Interviewer: A tyrosine sits amid lysines and arginines on a helical face of our target, small ribosomal subunit protein bS20 from Aminobacterium.

The target reads: MPNKKSAEKRMRTSEKNRLYNRYWTSRCKTAAKRVLEAVNNQDAELAGKRLQVAQSVIDKAVVKGVMHRSTGARRKSLLTNKVKALAGAAPESSQE

The starting minibinder reads: MTLEEFIDRVGRRDPRLARKLRRALRRARETPDDDDAEDHAAMLWVVAAAAFGVSPREFDRGNAGIDDYLAQ

Backbone model:
């Protein structure tokens, strides 16, 4: 009896945290996928816009404690490098 | 299962939670600059999902539905 309220609160909080983390992780995956799709389509302008969105979602996940700061930085750097590689590689006539 | 279908299921057992979730989602979409509004909607979605024991696949489908709704 003495720990019933605390145990119930801890279980609900832990379960909610798992799903909350999965919610944010899912959003980060979607944003990253959209960047990579634009890169694969060689659409540099769209890739840049989607990169800004992905950086914002990853930053939010870090602020909310879902993702470590170092993990967030690594994922943002990966996406940024892929967008830069697209711009630097210059499309081979943009594949008209 | 669509997001609307899930919210309807929630409403059959916990009408107050379903109304709160719908209101929070609408507010988050109407005020995209308000991070607190988005986080509140996310927490209510998580509470509802936990209470109804949704599978990981159902949860991921619901997350996509929320992404679509908020991007509207």
């Amino acid at each position: 009896m003495p720990n019933k309220k605390s145990a119930e609160k801890r279980m609900r909080t832990s379960e909610k945290n798992r799903l909350y983390n999965r919610y944010w992780t899912s959003r980060c995956k979607t944003a990253a996928k959209r960047v990579l799709e634009a890169v694969n389509n060689q659409d540099a302008e769209l890739a840049g816009k989607r990169l800004q969105v992905a950086q914002s979602v990853i930053d939010k996940a870090v602020v909310k404690g879902v993702m470590h700061r170092s993990t967030g930085a690594r994922r943002k750097s990966l996406l940024t490098n892929k967008v830069k590689a697209l711009a630097g590689a210059a499309p081979e006539s943009s594949q008209e | 299962m669509t997001l609307e279908e899930f919210i309807d299921r929630v409403g059959r057992r916990d009408p107050r939670l379903a109304r709160k979730l719908r209101r929070a989602l609408r507010r988050a979409r109407e005020t995209p600059d308000d991070d607190d509004a988005e986080d509140h909607a996310a927490m209510l979605w998580v509470v509802a999902a936990a209470a109804f024991g949704v599978s990981p696949r159902e949860f991921d489908r619901g997350n996509a539905g929320i992404d679509d709704y908020l991007a509207q």

How do they meet?

Designer: The binder's third and fourth helices flank that tyrosine, Tyr23. All structures here are modelled, so every effect on binding is computed rather than measured. Substitutions are in the binder, and the residues they touch are the target's. Each mutant is compared with its parent, the best design so far.

Interviewer: Take alanine 42 to glutamate, valine 46 to histidine and aspartate 67 to leucine. The alanine touches Tyr23, the valine Lys16, Leu19 and Tyr20, and the aspartate pairs with Arg27. What are they likely to do to binding?

Designer: Likely diminish it greatly. No reliable complex emerges. Crowding and a lost salt bridge are plausible causes.

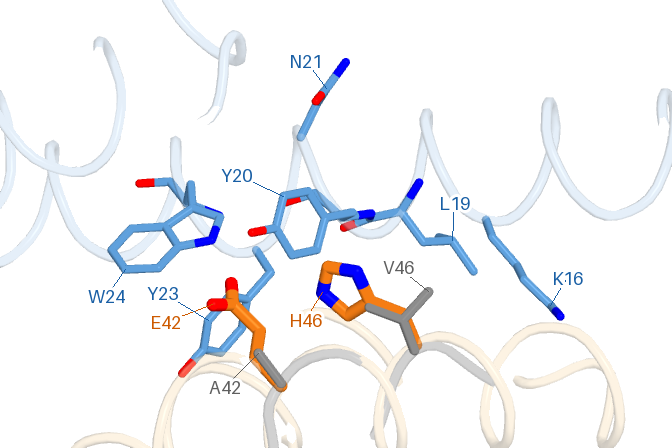
Valine 46 to histidine and alanine 42 to glutamate, overlaid on the parent's pose near Tyr20 and Tyr23, with old side chains gray, new ones orange and target residues blue. In every panel, a dashed line is a polar contact in that particular model; the text counts only contacts that most of the models share.

Interviewer: Alanine 49 grazes Leu19, asparagine 63 meets Tyr23 and Ser26, and leucine 70 brushes Tyr23. Changed to leucine, tryptophan and alanine respectively, is the binder less sticky?

Designer: Yes, far less in the prediction, which finds no convincing placement. Tryptophan may be too bulky, but its effect isn't isolated.

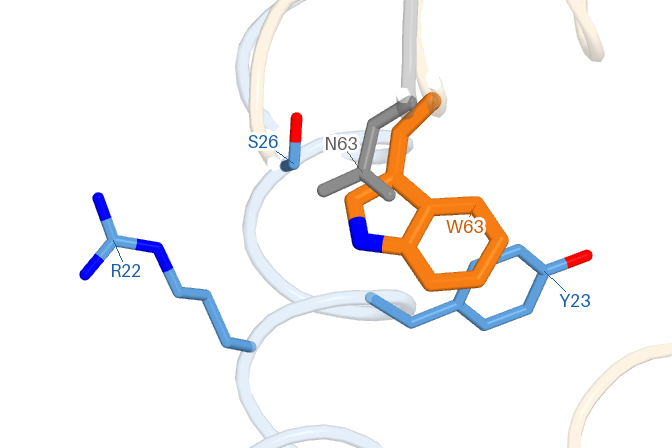
Asparagine 63 to tryptophan beside Tyr23 and Ser26.

Interviewer: Are glutamate 38 to isoleucine, alanine 50 to asparagine and asparagine 63 to phenylalanine deleterious? The glutamate pairs with Arg27 and Lys60, the alanine skims Glu15 and Leu19, and the asparagine meets Tyr23 and Ser26.

Designer: Yes, severely, the model suggests, and the docking is uncertain. Isoleucine cannot form those salt bridges, which may contribute.

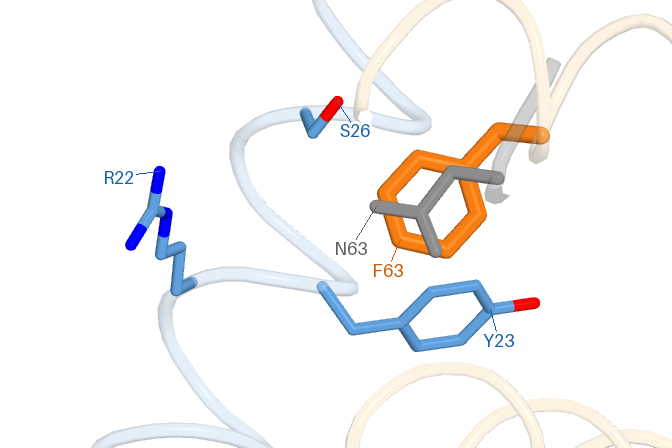
Asparagine 63 to phenylalanine near Arg22, Tyr23 and Ser26.

Interviewer: Alanine 41 has no lasting contact. Should alanine 41 to leucine bind worse than the parent?

Designer: No, about the same is expected. Leucine just reaches Tyr23 while the binder's Ile66 leaves it, perhaps an even trade. The parent stays.

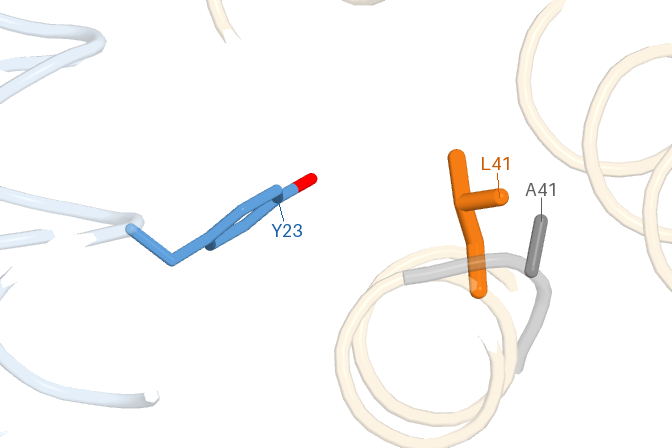
Alanine 41 to leucine beside Tyr23.

Interviewer: Combine that substitution with methionine 43 to glutamine, where methionine rests against Tyr20. Does that help or hurt?

Designer: It is predicted to help, and becomes the parent. Glutamine keeps the Tyr20 contact, and the binder's Asp67 nestles against Arg27. Leucine alone was neutral, so glutamine probably makes the difference, perhaps by suiting the polar surroundings.

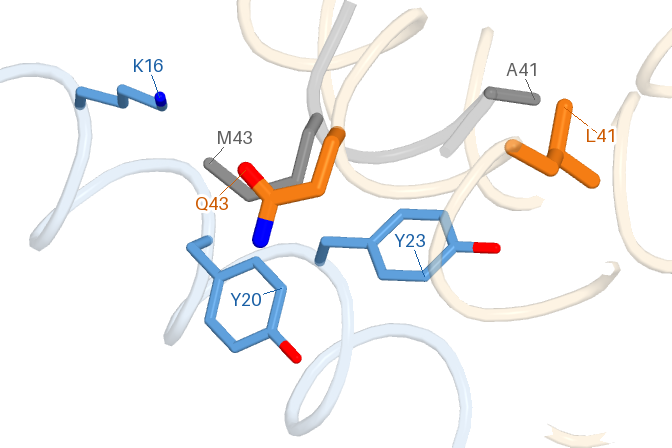
Methionine 43 to glutamine and alanine 41 to leucine, with Lys16, Tyr20 and Tyr23.

Interviewer: Asparagine 63 now hydrogen-bonds to Ser26 and touches Tyr23. What is asparagine 63 to glutamine likely to do?

Designer: Likely weaken binding sharply. Glutamine touches both residues without the hydrogen bond, and the binder's Glu38 and Asp67 lose packing against Lys60 and Arg27. The longer side chain may sit awkwardly in this particular parent.

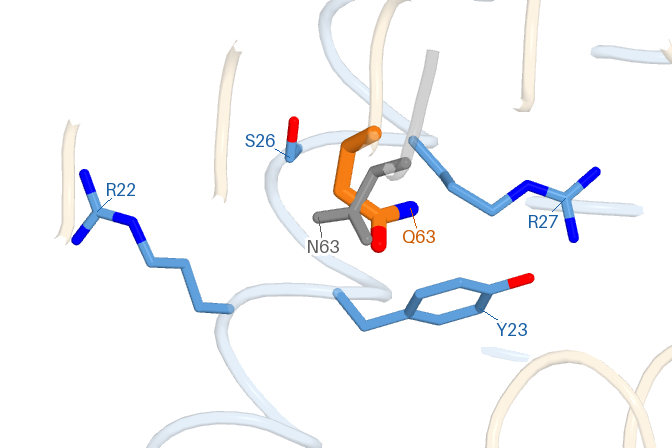
Asparagine 63 to glutamine near Tyr23, Ser26 and Arg27.

Interviewer: Try that substitution with leucine 41 to alanine and glutamine 43 to phenylalanine, which alter the contacts with Tyr23 and Tyr20. Less sticky?

Designer: Yes, much less, as modelled. Neither position 41 nor 43 holds a contact, and the binder's Glu38 loses packing on Trp24 and Lys60. Glutamine 63 does hydrogen-bond to Ser26 here, so that bond alone seems insufficient.

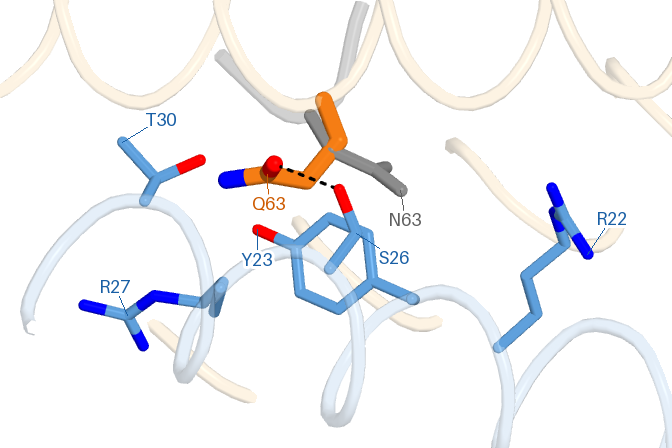
Asparagine 63 to glutamine with Tyr23, Ser26, Arg27 and Thr30.

Interviewer: Leucine 41, alanine 64 and leucine 70 lightly touch Tyr23, Arg34 and Arg27 respectively. Is changing them to methionine, leucine and phenylalanine deleterious?

Designer: Yes, strongly so in the prediction. Methionine settles against Tyr23, but the binder's Val46, Phe59 and Asn63 lose Lys16, Leu19 and Ser26. Bulk at the edges may displace the center.

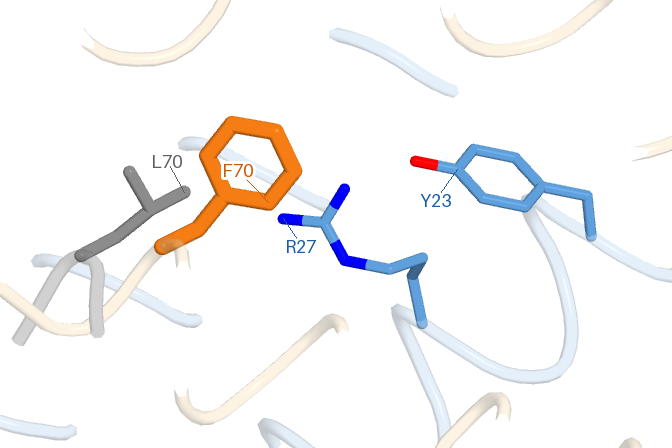
Leucine 70 to phenylalanine near Tyr23 and Arg27.

Interviewer: Tryptophan 45 lies against Tyr23, and alanine 64 grazes Arg34. Should tryptophan 45 to methionine with alanine 64 to tryptophan bind worse?

Designer: Yes, it is expected to. Methionine keeps Tyr23 and the new tryptophan skims Ser26, but the binder's Asn63 loses Tyr23 and its Ser26 hydrogen bond, suggesting a shifted fit.

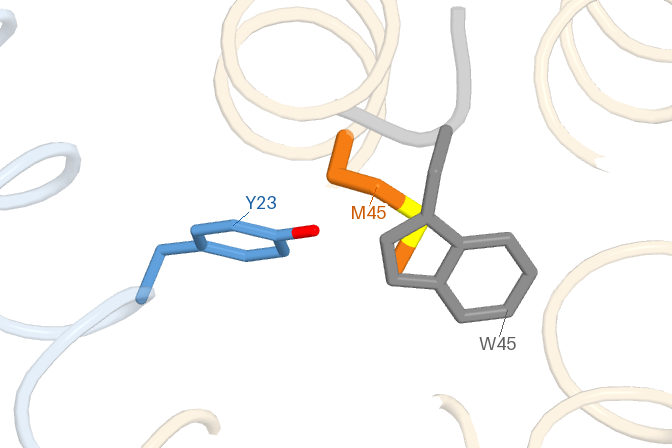
Tryptophan 45 to methionine beside Tyr23.

Interviewer: Does leucine 41 to isoleucine, at that light Tyr23 contact, help or hurt?

Designer: It hurts predicted binding. The contacts are unchanged and don't explain it, though isoleucine's branching generally suits helices less well.

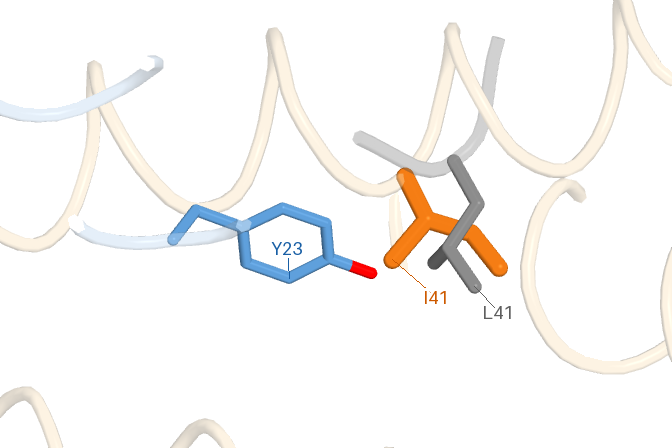
Leucine 41 to isoleucine next to Tyr23.

Interviewer: Aspartate 60 forms a salt bridge with Arg22. What is aspartate 60 to asparagine likely to do?

Designer: Likely diminish binding. Asparagine only brushes Arg22 and Ser26. It is similar in shape but neutral, so the charge appears to matter.

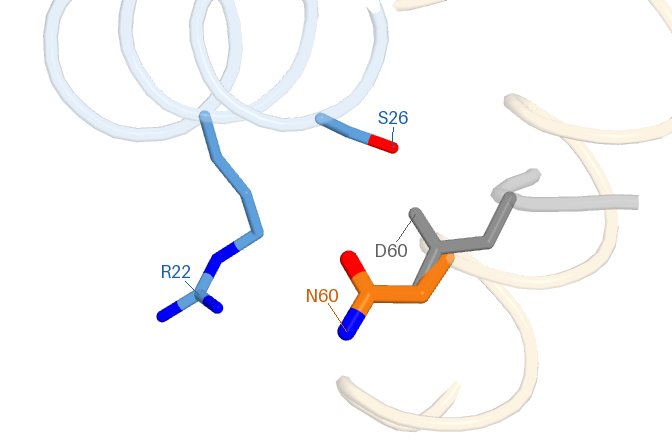
Aspartate 60 to asparagine near Arg22 and Ser26.

Interviewer: Consider alanine 50 to valine, proline 56 to aspartate and asparagine 63 to glutamine. The alanine skims Glu15 and Leu19, the proline Arg22, and the asparagine bonds to Ser26. Less sticky?

Designer: No, it is predicted to be stickier, and becomes the parent. Valine fits against Glu15 and Lys16, and aspartate pairs with Arg18 and Arg22. The binder's Glu38 and Asp67 gain hydrogen bonds to Tyr23 and Thr30. Glutamine, still on Tyr23 and Ser26, was harmful alone, so its companions probably compensate or change its setting.

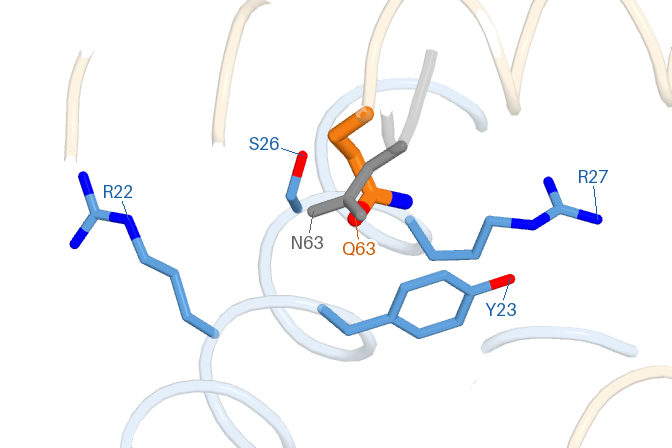
Asparagine 63 to glutamine among Arg22, Tyr23, Ser26 and Arg27.

Interviewer: Are proline 32 to glutamate, tryptophan 45 to phenylalanine and aspartate 67 to glutamine deleterious? The proline, in a loop, grazes Lys60, the tryptophan meets Tyr23, and the aspartate engages Arg27, Thr30 and Arg34.

Designer: No, the model rates them neutral, so the parent stays. Glutamate makes no lasting contact, phenylalanine keeps Tyr23, and glutamine merely leans on Arg27. Salt bridges to Arg27, Arg34 and Lys60 are lost, perhaps offset as the binder's Asp35 pairs with Lys64.

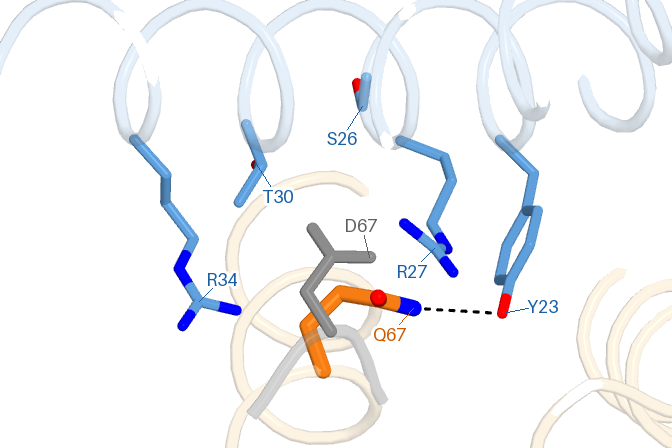
Aspartate 67 to glutamine near Arg27, Thr30 and Arg34.

Interviewer: Valine 46 sits against Lys16, Leu19 and Tyr20. Should valine 46 to alanine bind worse?

Designer: No, it should bind better by the prediction, and becomes the parent. Alanine keeps those neighbors, while the binder's Gln43 hydrogen-bonds to Lys16 and its Val47 touches it, although its Trp45 leaves Tyr23. A smaller side chain may let the helix settle closer.

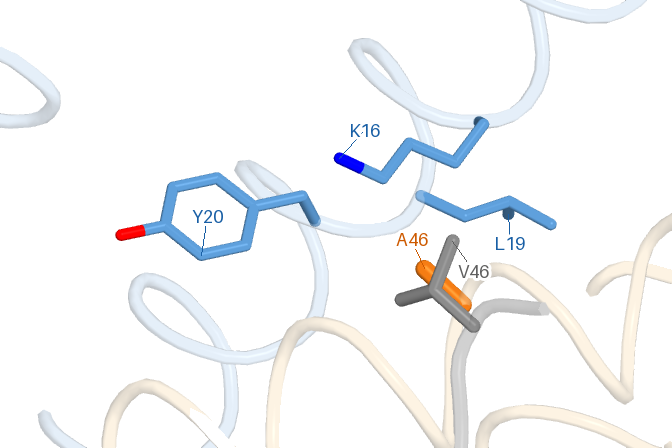
Valine 46 to alanine against Lys16, Leu19 and Tyr20.

Interviewer: Do glutamine 43 to tyrosine, alanine 49 to valine and phenylalanine 59 to asparagine help or hurt? The glutamine holds Lys16 and Tyr20, the alanine grazes Leu19, and the phenylalanine covers Leu19, Arg22 and Tyr23.

Designer: They hurt badly in the model. Valine gains packing against Leu19, but tyrosine and asparagine make only glancing contacts. Losing the Lys16 hydrogen bond and the aromatic cover probably outweighs that gain.

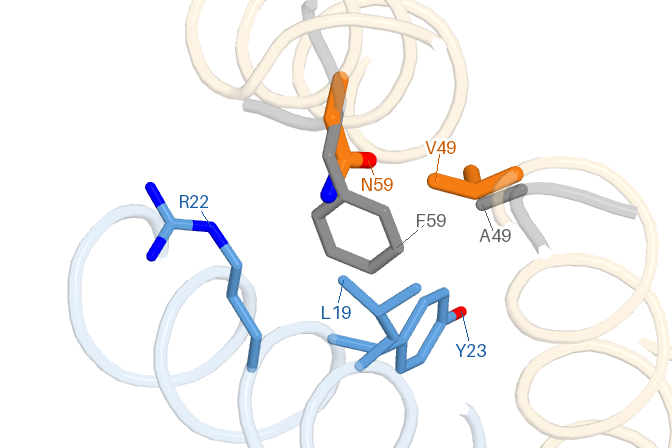
Phenylalanine 59 to asparagine and alanine 49 to valine, with Leu19, Arg22 and Tyr23.

Interviewer: What are aspartate 39 to proline, phenylalanine 59 to methionine and aspartate 67 to glutamate likely to do? The first bonds to Tyr20 and Lys64, the second covers Leu19, Arg22 and Tyr23, and the third engages Arg27, Thr30 and Arg34.

Designer: Likely diminish binding greatly. Proline touches Trp24 and Lys64 and glutamate touches Arg27 and Thr30, but the polar bonds vanish, and methionine loses Tyr23. Proline may also distort the helix. Any of these could contribute.

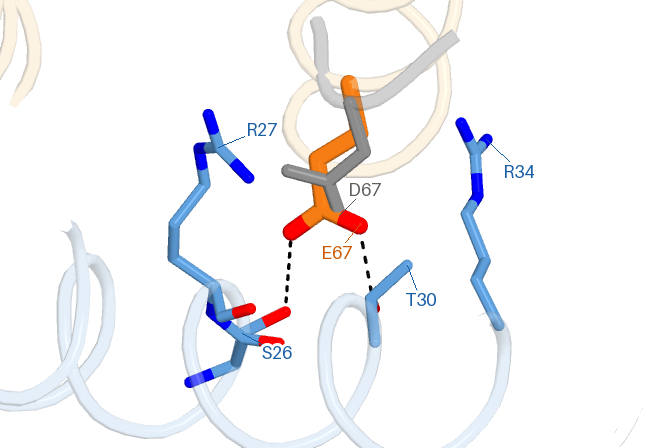
Aspartate 67 to glutamate near Arg27, Thr30 and Arg34.

Interviewer: Which design comes out best?

Designer: The mutant carrying Leu41, Gln43, Ala46, Val50, Asp56 and Gln63. It is predicted to bind far better than the start, with a confidently modelled interface.

It reads: MTLEEFIDRVGRRDPRLARKLRRALRRARETPDDDDAEDHLAQLWAVAAVAFGVSDREFDRGQAGIDDYLAQ

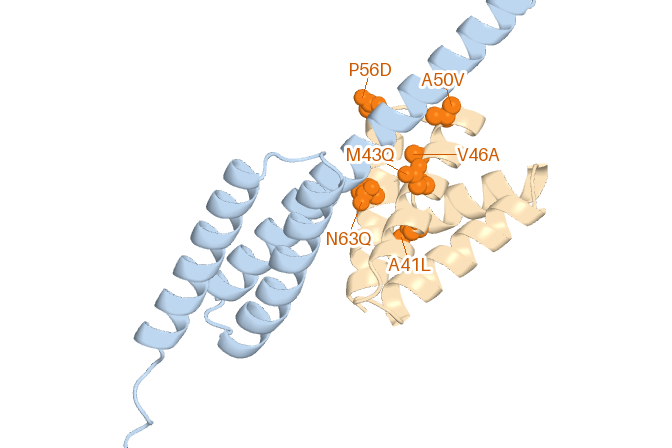
The whole final complex, target pale blue and binder pale orange, with side chains that differ from the start as orange spheres.

Interviewer: So what does this target want?

Designer: The predictions favor a snug center ringed by acids. The binder's small Ala42 and Ala46 lie against Tyr20, its Phe59 covers Leu19, Arg22 and Tyr23, and its Gln43 and Val50 meet Lys16. Around them, its Glu38 pairs with Arg27 and Lys60, Asp39 with Lys64, Asp56 with Arg18 and Arg22, Asp60 with Arg22, Asp67 with Arg27, and Asp68 with Arg34.

They disfavor neutralizing position 60, isoleucine at 41, and glutamine at 63 without supporting changes. Aromatics at 43 or 63, bulk at 64, proline at 39 and replacing Phe59 also look risky, though those appear only alongside other substitutions.